The target was the bacterial peptidoglycan-associated lipoprotein.

Target sequence: MKFQHKILALALTAGLALFGAACQKKGPVSSGDGVDLINVPLESIHFDFDKYNIRPDAQQKLSSHSEWLKSNPNVNIIIEGNTDEWGTEEYNLALGERRAMAAKNYLVNLGVSADRMNTISYGESRPVNPEHNQAAWAQNRRDDFKGRR

Starting minibinder sequence: MSIYLYLFKGNKAAARKFFEALKEFRVAGGTASEAEEFLKENEEILKGYDAEEILEKVKESLEMAYQ

Predicted starting complex, target first:
């Protein structure tokens, strides 16, 4: 009894395999019976200006994320890539995608199945801090992690 | 791009023109210490805008590129 949206037409068969007594397949609802996005305890990771390599501090966070994901095998995630406001909208859309893919690839190398992770880029359109200064730009150069069942 | 639109008060043509000039300057190895000279060379684009704020942001951008 789950859940429809553009993406969901496929993913819906991905019922959560946690029905232990082997009874069932998957998952929960939201406001239109689509796939529910849930918060997961996975901290954002940050990037240096115009880069998408995984910094050492981000590596530590992704290691923790991988352990959590392995302990919660019924949770899939969306990795949301974001940039600061320098560069064109088109350039930043591509940079955000590279940031999200870099995190995904790192997690795959730590043993998280690729099919549990989707990427999206918002480029510069979703700043956590819209101010025009270095502190704000550093906060905006990030990947965020959202869950879905 | 929204920083350029901010500095140029929503004028997309001026913002784009300045964006291209700054990109060329960075590719040529331009540094924050050369930013005043760069703005002087592009002063026609800056006409009517806050040159001091633009200089400050350009310096910040060039400094970030060194990181």
């Amino acid at each position: 009894m789950k859940f429809q949206h553009k993406i969901l037409a496929l993913a819906l068969t991905a019922g959560l395999a946690l029905f232990g007594a082997a009874c069932q397949k998957k998952g929960p609802v939201s406001s239109g019976d689509g796939v529910d996005l849930i918060n997961v305890p996975l901290e954002s990771i940050h990037f240096d200006f115009d880069k998408y390599n995984i910094r050492p501090d981000a590596q530590q966070k992704l290691s923790s994320h991988s352990e959590w994901l392995k302990s919660n095998p019924n949770v899939n995630i969306i990795i949301e890539g974001n940039t600061d406001e320098w560069g064109t909208e088109e350039y930043n859309l591509a940079l955000g995608e590279r940031r999200a893919m870099a995190a995904k690839n790192y997690l795959v190398n730590l043993g998280v199945s690729a099919d549990r992770m989707n990427t999206i880029s918002y480029g510069e359109s979703r700043p956590v801090n819209p101010e025009h200064n270095q502190a704000a730009w550093a906060q905006n150069r990030r990947d965020d992690f959202k869950g879905r069942r | 791009m929204s920083i350029y639109l901010y500095l140029f008060k929503g004028n997309k043509a001026a913002a784009r023109k300045f964006f291209e000039a700054l990109k060329e300057f960075r590719v040529a190895g331009g540094t924050a210490s050369e930013a005043e000279e760069f703005l002087k060379e592009n002063e026609e684009i800056l006409k009517g805008y806050d040159a001091e704020e633009i200089l400050e942001k350009v310096k910040e951008s060039l400094e970030m590129a060194y990181q």

All structures and binding effects described here were inferred by computation, not observed in experiments.

The first candidate carried the binder mutations F19->R and E60->Q, which were predicted to make binding stronger. In helix 2, R19 kept the phenylalanine's contact with target T88 but not with G87. In helix 4, Q60 lay against target Q134 and W137, as the glutamate had. Both changes made the binder more positive, which may have suited a site rich in acidic residues. This candidate became the incumbent, the design on which further mutations were made.

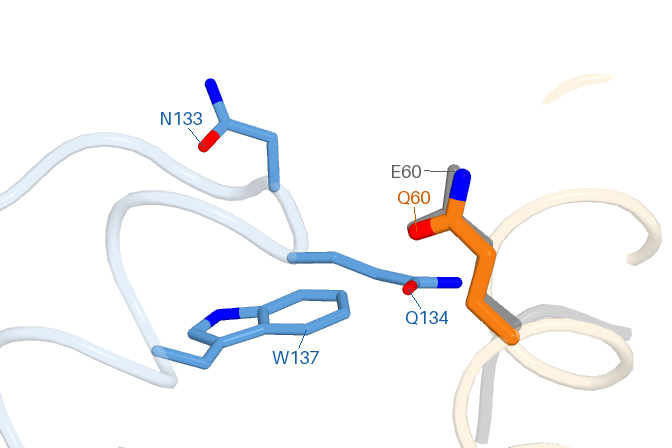
E60->Q near target Q134 and W137, with the old side chain gray, the new one orange and target residues blue. Each close-up shows one of several predicted models, with close polar atoms joined by dashes; only those that persist from model to model count as bonds in the text.

I3->V with E63->N left the binder's predicted hold looser than the incumbent's. In helix 1, the shorter valine still met target E85 and W86 but no longer reached H132, and binder S2 lost its side-chain hydrogen bond to E85. Position 63 had only grazed target Q134, so the loss more plausibly arose at position 3.

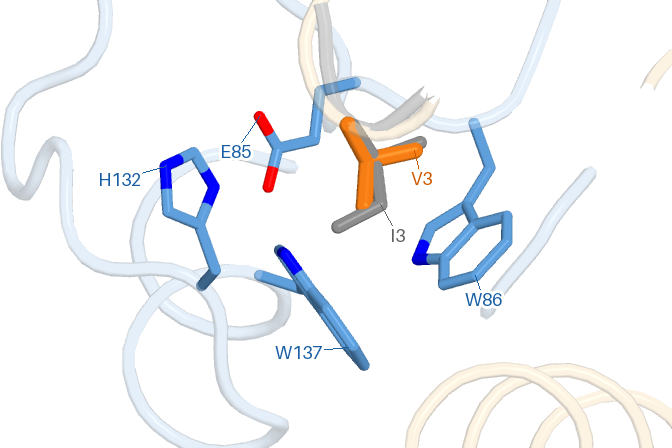
I3->V beside target E85, W86 and H132.

M1->T and S2->R, at the binder's N-terminus, strongly disfavored binding in the prediction, and no reliable pose emerged. M1 had rested on target T88 and E89, pairing its backbone with E85 and G87, while S2 had hydrogen-bonded to E85 and E124. Arginine might seem suited to those glutamates, but its bulk, or the branching of threonine, may have disturbed this close fit.

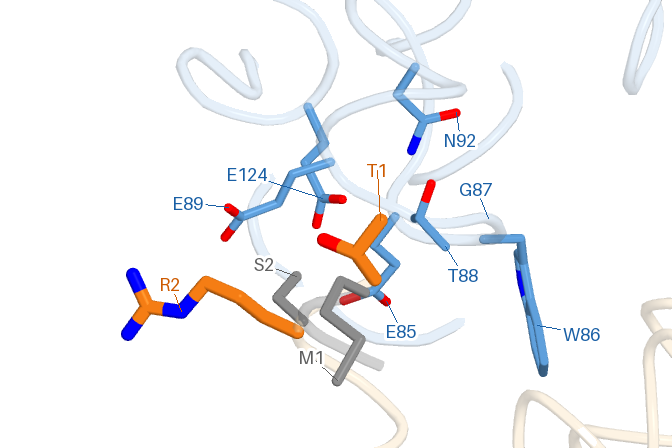
M1->T and S2->R, laid onto the earlier pose near target E85, G87 and E124.

Judged against the incumbent, Y6->E with S61->A conferred greatly diminished predicted binding, leaving the binder's placement uncertain. Binder Y6 had leaned on target H132, and S61 on W86. Alanine was a modest change, whereas glutamate replaced an aromatic ring with a negative charge, making it the likelier culprit.

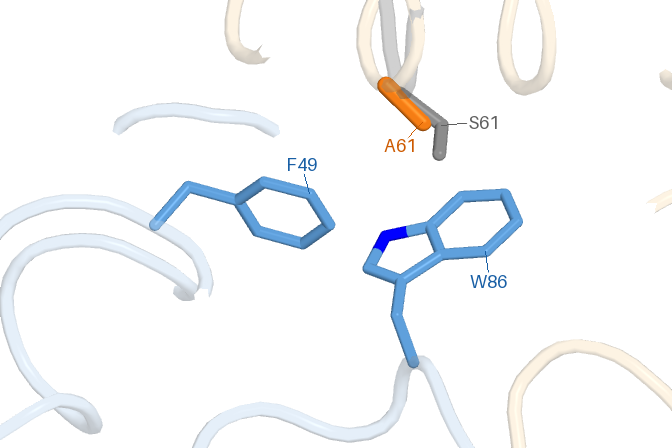
S61->A, laid onto the earlier pose near target F49 and W86.

If tested, Y6->D with R19->E was expected to come out far behind the incumbent. Again no dependable complex was modelled. The ring against target H132 was gone, and the charge beside target T88 was reversed. Repulsion from the target's glutamates was a plausible cause, although neither mutation was tried alone.

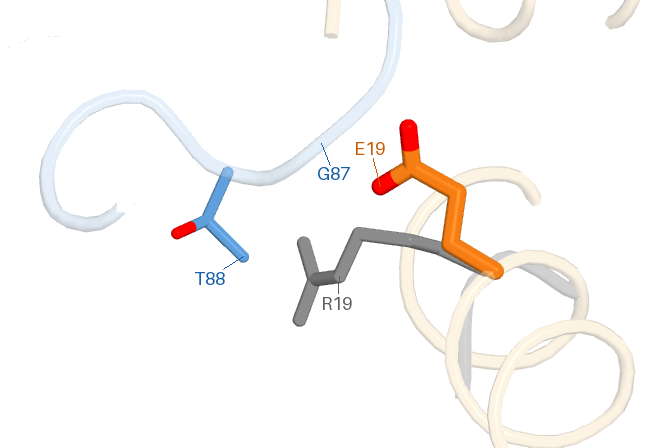
R19->E, laid onto the earlier pose near target G87 and T88.

On the next prediction, K23->H with S61->F would make binding stronger. Binder F61 touched target F49 as well as W86, probably extending an aromatic cluster that serine was too small to fill. H23 reached target T88 and Y91, where lysine had made no lasting contact. The pose shifted, so that binder Y4 hydrogen-bonded to the backbone of target G87 and binder L22 met W86, while M1 lost its backbone hydrogen bonds. This candidate became the incumbent.

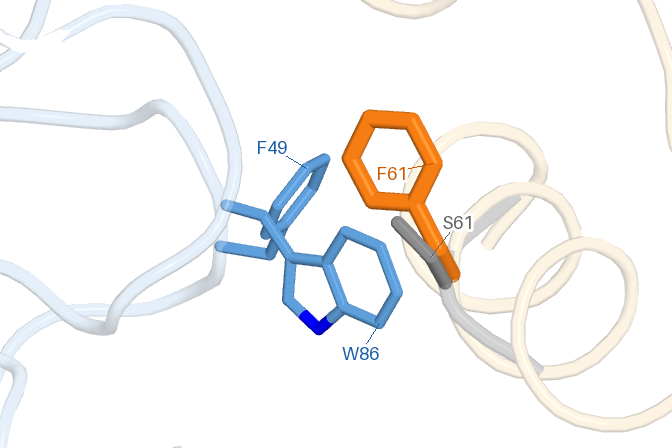
S61->F beside target F49 and W86, with the old binder laid onto the new pose.

Y4->N with F25->L loosened the modelled hold on the target. Binder N4 scarcely reached target W86 and lacked the tyrosine's hydrogen bond to G87. L25 lost the phenylalanine's contact with target F3, outside the main site. Binder K57 and M64 gained some packing, but apparently too little to make up for the missing rings.

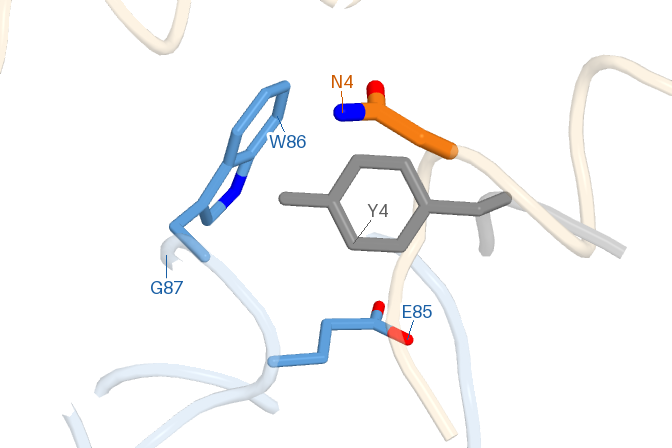
Y4->N near target E85, W86 and G87.

F25->Y with M64->F was computed to disfavor binding heavily, and gave no trustworthy pose. Binder M64 had nestled among target F49, Q134 and W137, where a rigid ring may have fitted less well than flexible methionine. An effect of the added hydroxyl at position 25, near target F3, could not be excluded.

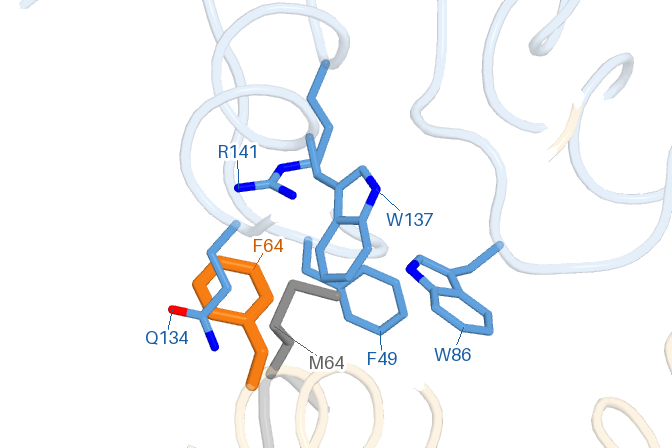
M64->F among target F49, W86, Q134 and W137.

Compared with the incumbent, R19->T and L22->Y conferred much poorer predicted binding, with no settled placement. In the incumbent, binder R19 formed a salt bridge with target E124 and a hydrogen bond to the G87 backbone. Threonine was probably too short to reach this loop well, and tyrosine may have crowded target W86 where leucine had fitted.

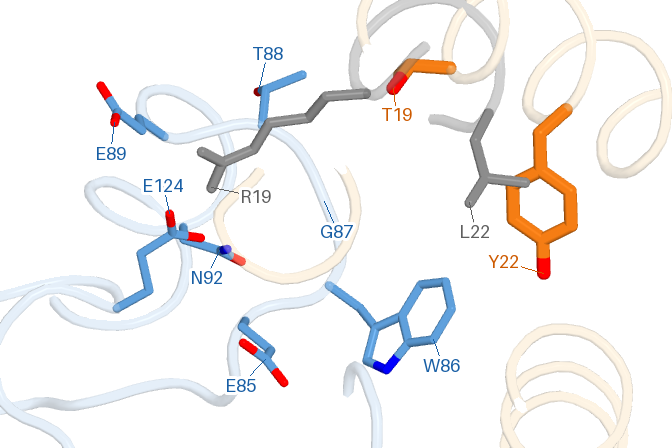
R19->T and L22->Y near target W86, G87, T88 and E124.

A candidate with E41->S and M64->I was expected to fall far behind the incumbent. In helix 3, S41 gave up a peripheral contact with target F3. Binder I64 retained methionine's partners, target F49, Q134 and W137, so the contacts did not explain so large a drop. The branched side chain may have suited the pocket or the helix poorly.

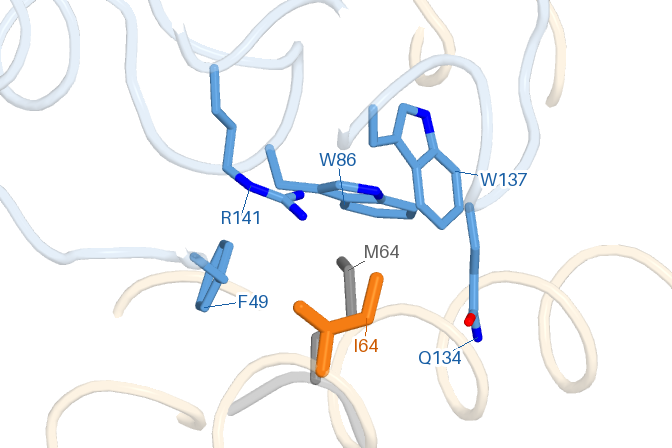
M64->I among target F49, W86, Q134 and W137.

R19->M with V27->E was predicted to make binding much stronger. Binder M19 touched only target T88, giving up arginine's salt bridge and hydrogen bond, and position 27 made no persistent contact before or after. The pose shifted, and binder M1 regained its backbone hydrogen bonds to target E85, G87 and E124, while binder Y4, L22 and H23 surrendered their recently acquired contacts. An uncharged residue at 19 may have let the N-terminus settle back against the loop, though E27 could have helped indirectly. This candidate became the incumbent.

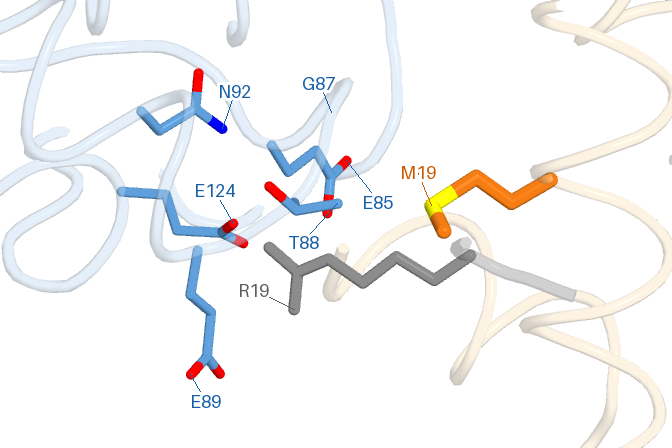
R19->M near target G87, T88 and E124.

Y4->R with A65->P left the predicted hold far looser, and the complex could not be modelled with confidence. Arginine removed the binder's ring from target W86. Position 65 had only brushed target F49, but proline lacks a backbone NH and may have distorted the end of helix 4.

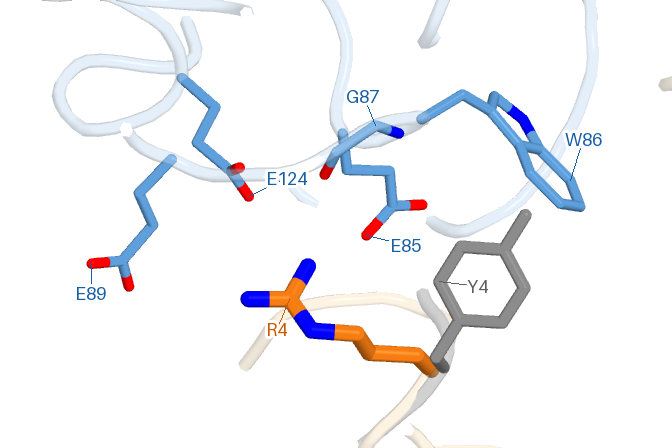
Y4->R, laid onto the earlier pose near target E85, W86 and G87.

M1->Q with F61->H strongly disfavored binding in the model, which found no convincing pose. Both mutations put polar groups where nonpolar ones had rested, binder M1 on target T88 and E89, and binder F61 on target F49 and W86. Burying either new side chain may have cost more in lost hydration than it returned.

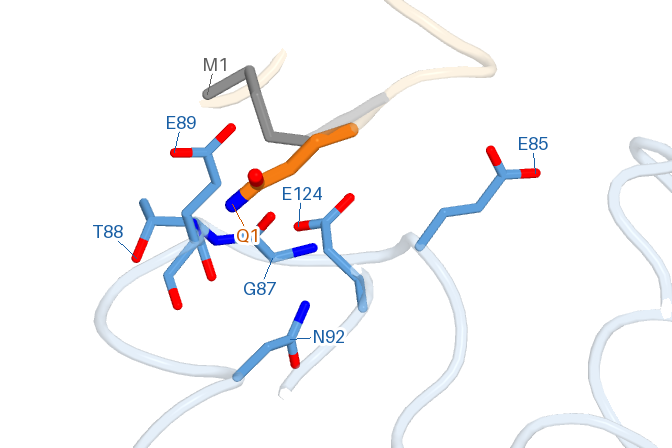
M1->Q, laid onto the earlier pose near target G87, T88 and E89.

Against the incumbent, R26->I with Q60->A conferred sharply reduced predicted binding. Isoleucine traded binder R26's salt bridge with target D50 for a contact with target A9. Binder A60 still touched target Q134 and W137, presumably over less surface. The pose also shifted, and binder M64 lost target W86.

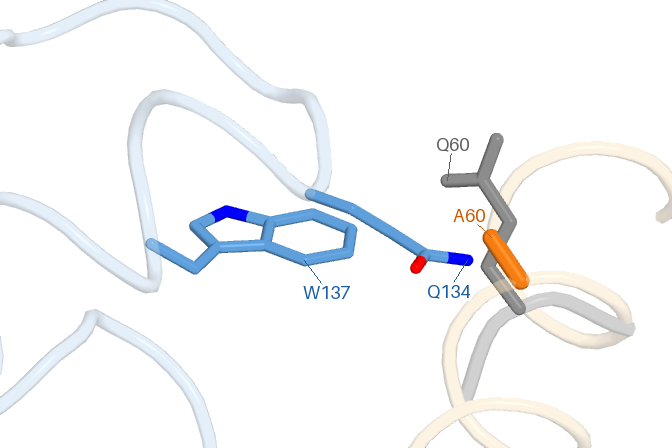
Q60->A beside target Q134 and W137, with the old binder laid onto the new pose.

M19->R with K57->H was expected to finish behind the incumbent. Binder R19 still touched target T88, and H57 preserved lysine's packing on target W86, H132 and W137, as well as its hydrogen bond to the H132 backbone. The contacts offered little explanation, but histidine, being mostly neutral, may have lacked lysine's attraction to the tryptophan rings.

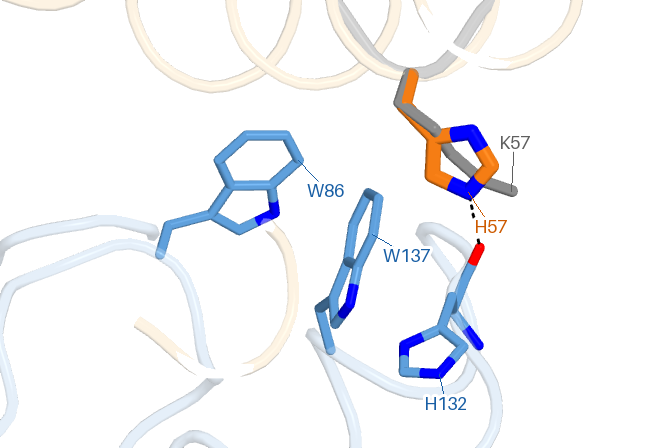
K57->H among target W86, H132 and W137, with the old binder laid onto the new pose.

By prediction, Q60->E with F61->V would make binding weaker. Both binder positions kept their target partners, Q134 and W137 for E60, and F49 and W86 for V61, although binder M64 slipped from W86 toward Q134. Valine probably filled the aromatic patch less fully, and glutamate restored a charge whose removal had accompanied an earlier gain.

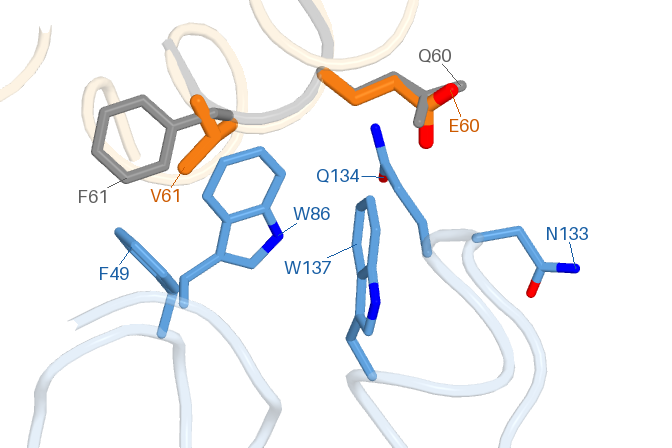
Q60->E and F61->V near target F49, W86, Q134 and W137, with the old binder laid onto the new pose.

L22->N with A65->H left the computed hold looser than the incumbent's. Binder position 22 remained at the very edge of target W86, and H65 made fuller contact with target F49 than alanine had. However, binder R26 lost its salt bridge to target D50, which may have outweighed the added packing.

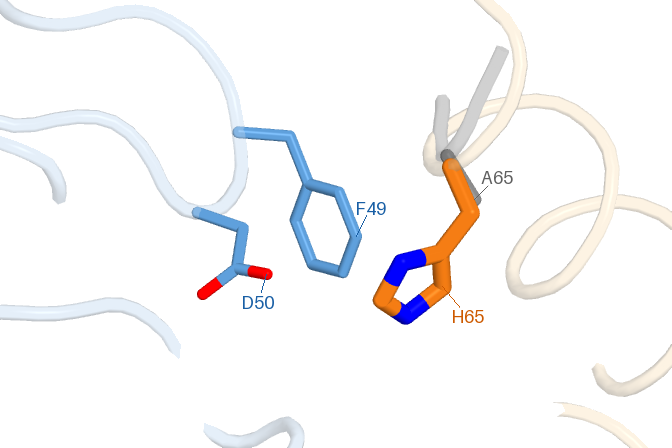
A65->H beside target F49 and D50.

Q60->E with M64->A was predicted to disfavor binding severely. Binder E60 kept target Q134 and W137, but A64 reached only target F49, losing W86 and W137. Since Q60->E had cost less when paired with F61->V, the emptied space between the tryptophans probably accounted for much of the damage.

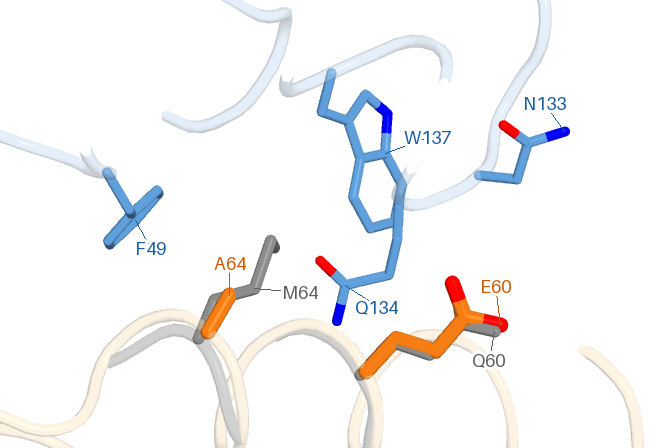
Q60->E and M64->A near target F49, Q134 and W137, with the old binder laid onto the new pose.

Judged against the incumbent, M19->K with F61->V conferred diminished predicted binding. Binder V61 still met target F49 and W86, while K19 added a contact with target G87 and a salt bridge to E89. Yet the pose shifted, with binder Y4, L22 and H23 regaining their earlier contacts and M1 again losing its backbone hydrogen bonds. The new salt bridge apparently did not repay that loss and the smaller side chain at 61.

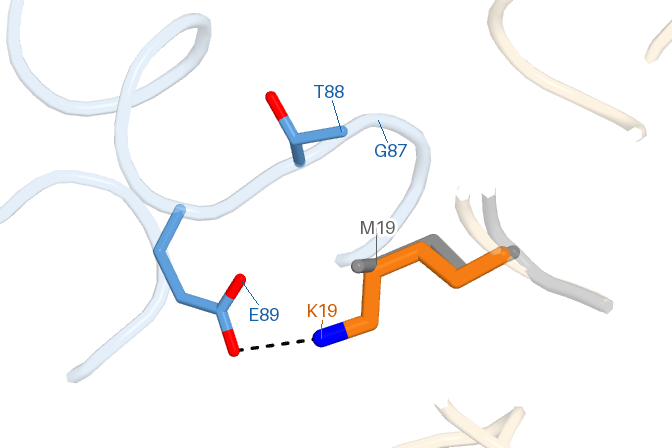
M19->K near target G87, T88 and E89, with the old binder laid onto the new pose.

The best design overall was the candidate that introduced R19->M and V27->E. It differed from the start by F19->M, K23->H, V27->E, E60->Q and S61->F, had a confidently modelled interface, and was predicted to bind far better.

Final sequence: MSIYLYLFKGNKAAARKFMEALHEFREAGGTASEAEEFLKENEEILKGYDAEEILEKVKQFLEMAYQ

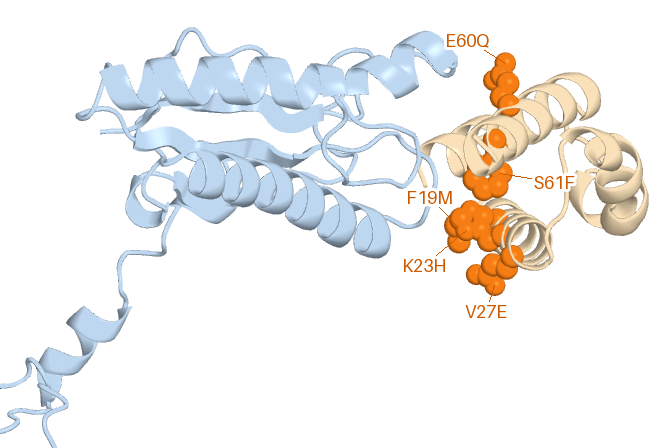
The final complex, with the target pale blue, the binder pale orange and side chains that differ from the start as orange spheres.

Because mutations came in pairs, preferences at single positions remained inferences. Along the target's loop from E85 to T88, the predictions favored a binder N-terminus held by backbone hydrogen bonds, with methionine at 1 and a small serine at 2 bonding to target E85 and E124. They favored isoleucine at 3 and tyrosines at 4 and 6 to cover target W86 and H132. Beside target T88, uncharged methionine at binder position 19 fared best, and arginine at 26 supplied a salt bridge to target D50.

Against the target's aromatic patch of F49, W86 and W137, the predictions favored long lysine at binder position 57, neutral glutamine at 60, phenylalanine at 61 and flexible, unbranched methionine at 64. They disfavored candidates with acidic residues at 6, 19 or 60, a remodelled N-terminus, proline at 65, or a small, branched or rigid replacement at 64. Above all, they favored well-fitted packing and an anchored N-terminus over a new salt bridge that came with a displaced binder.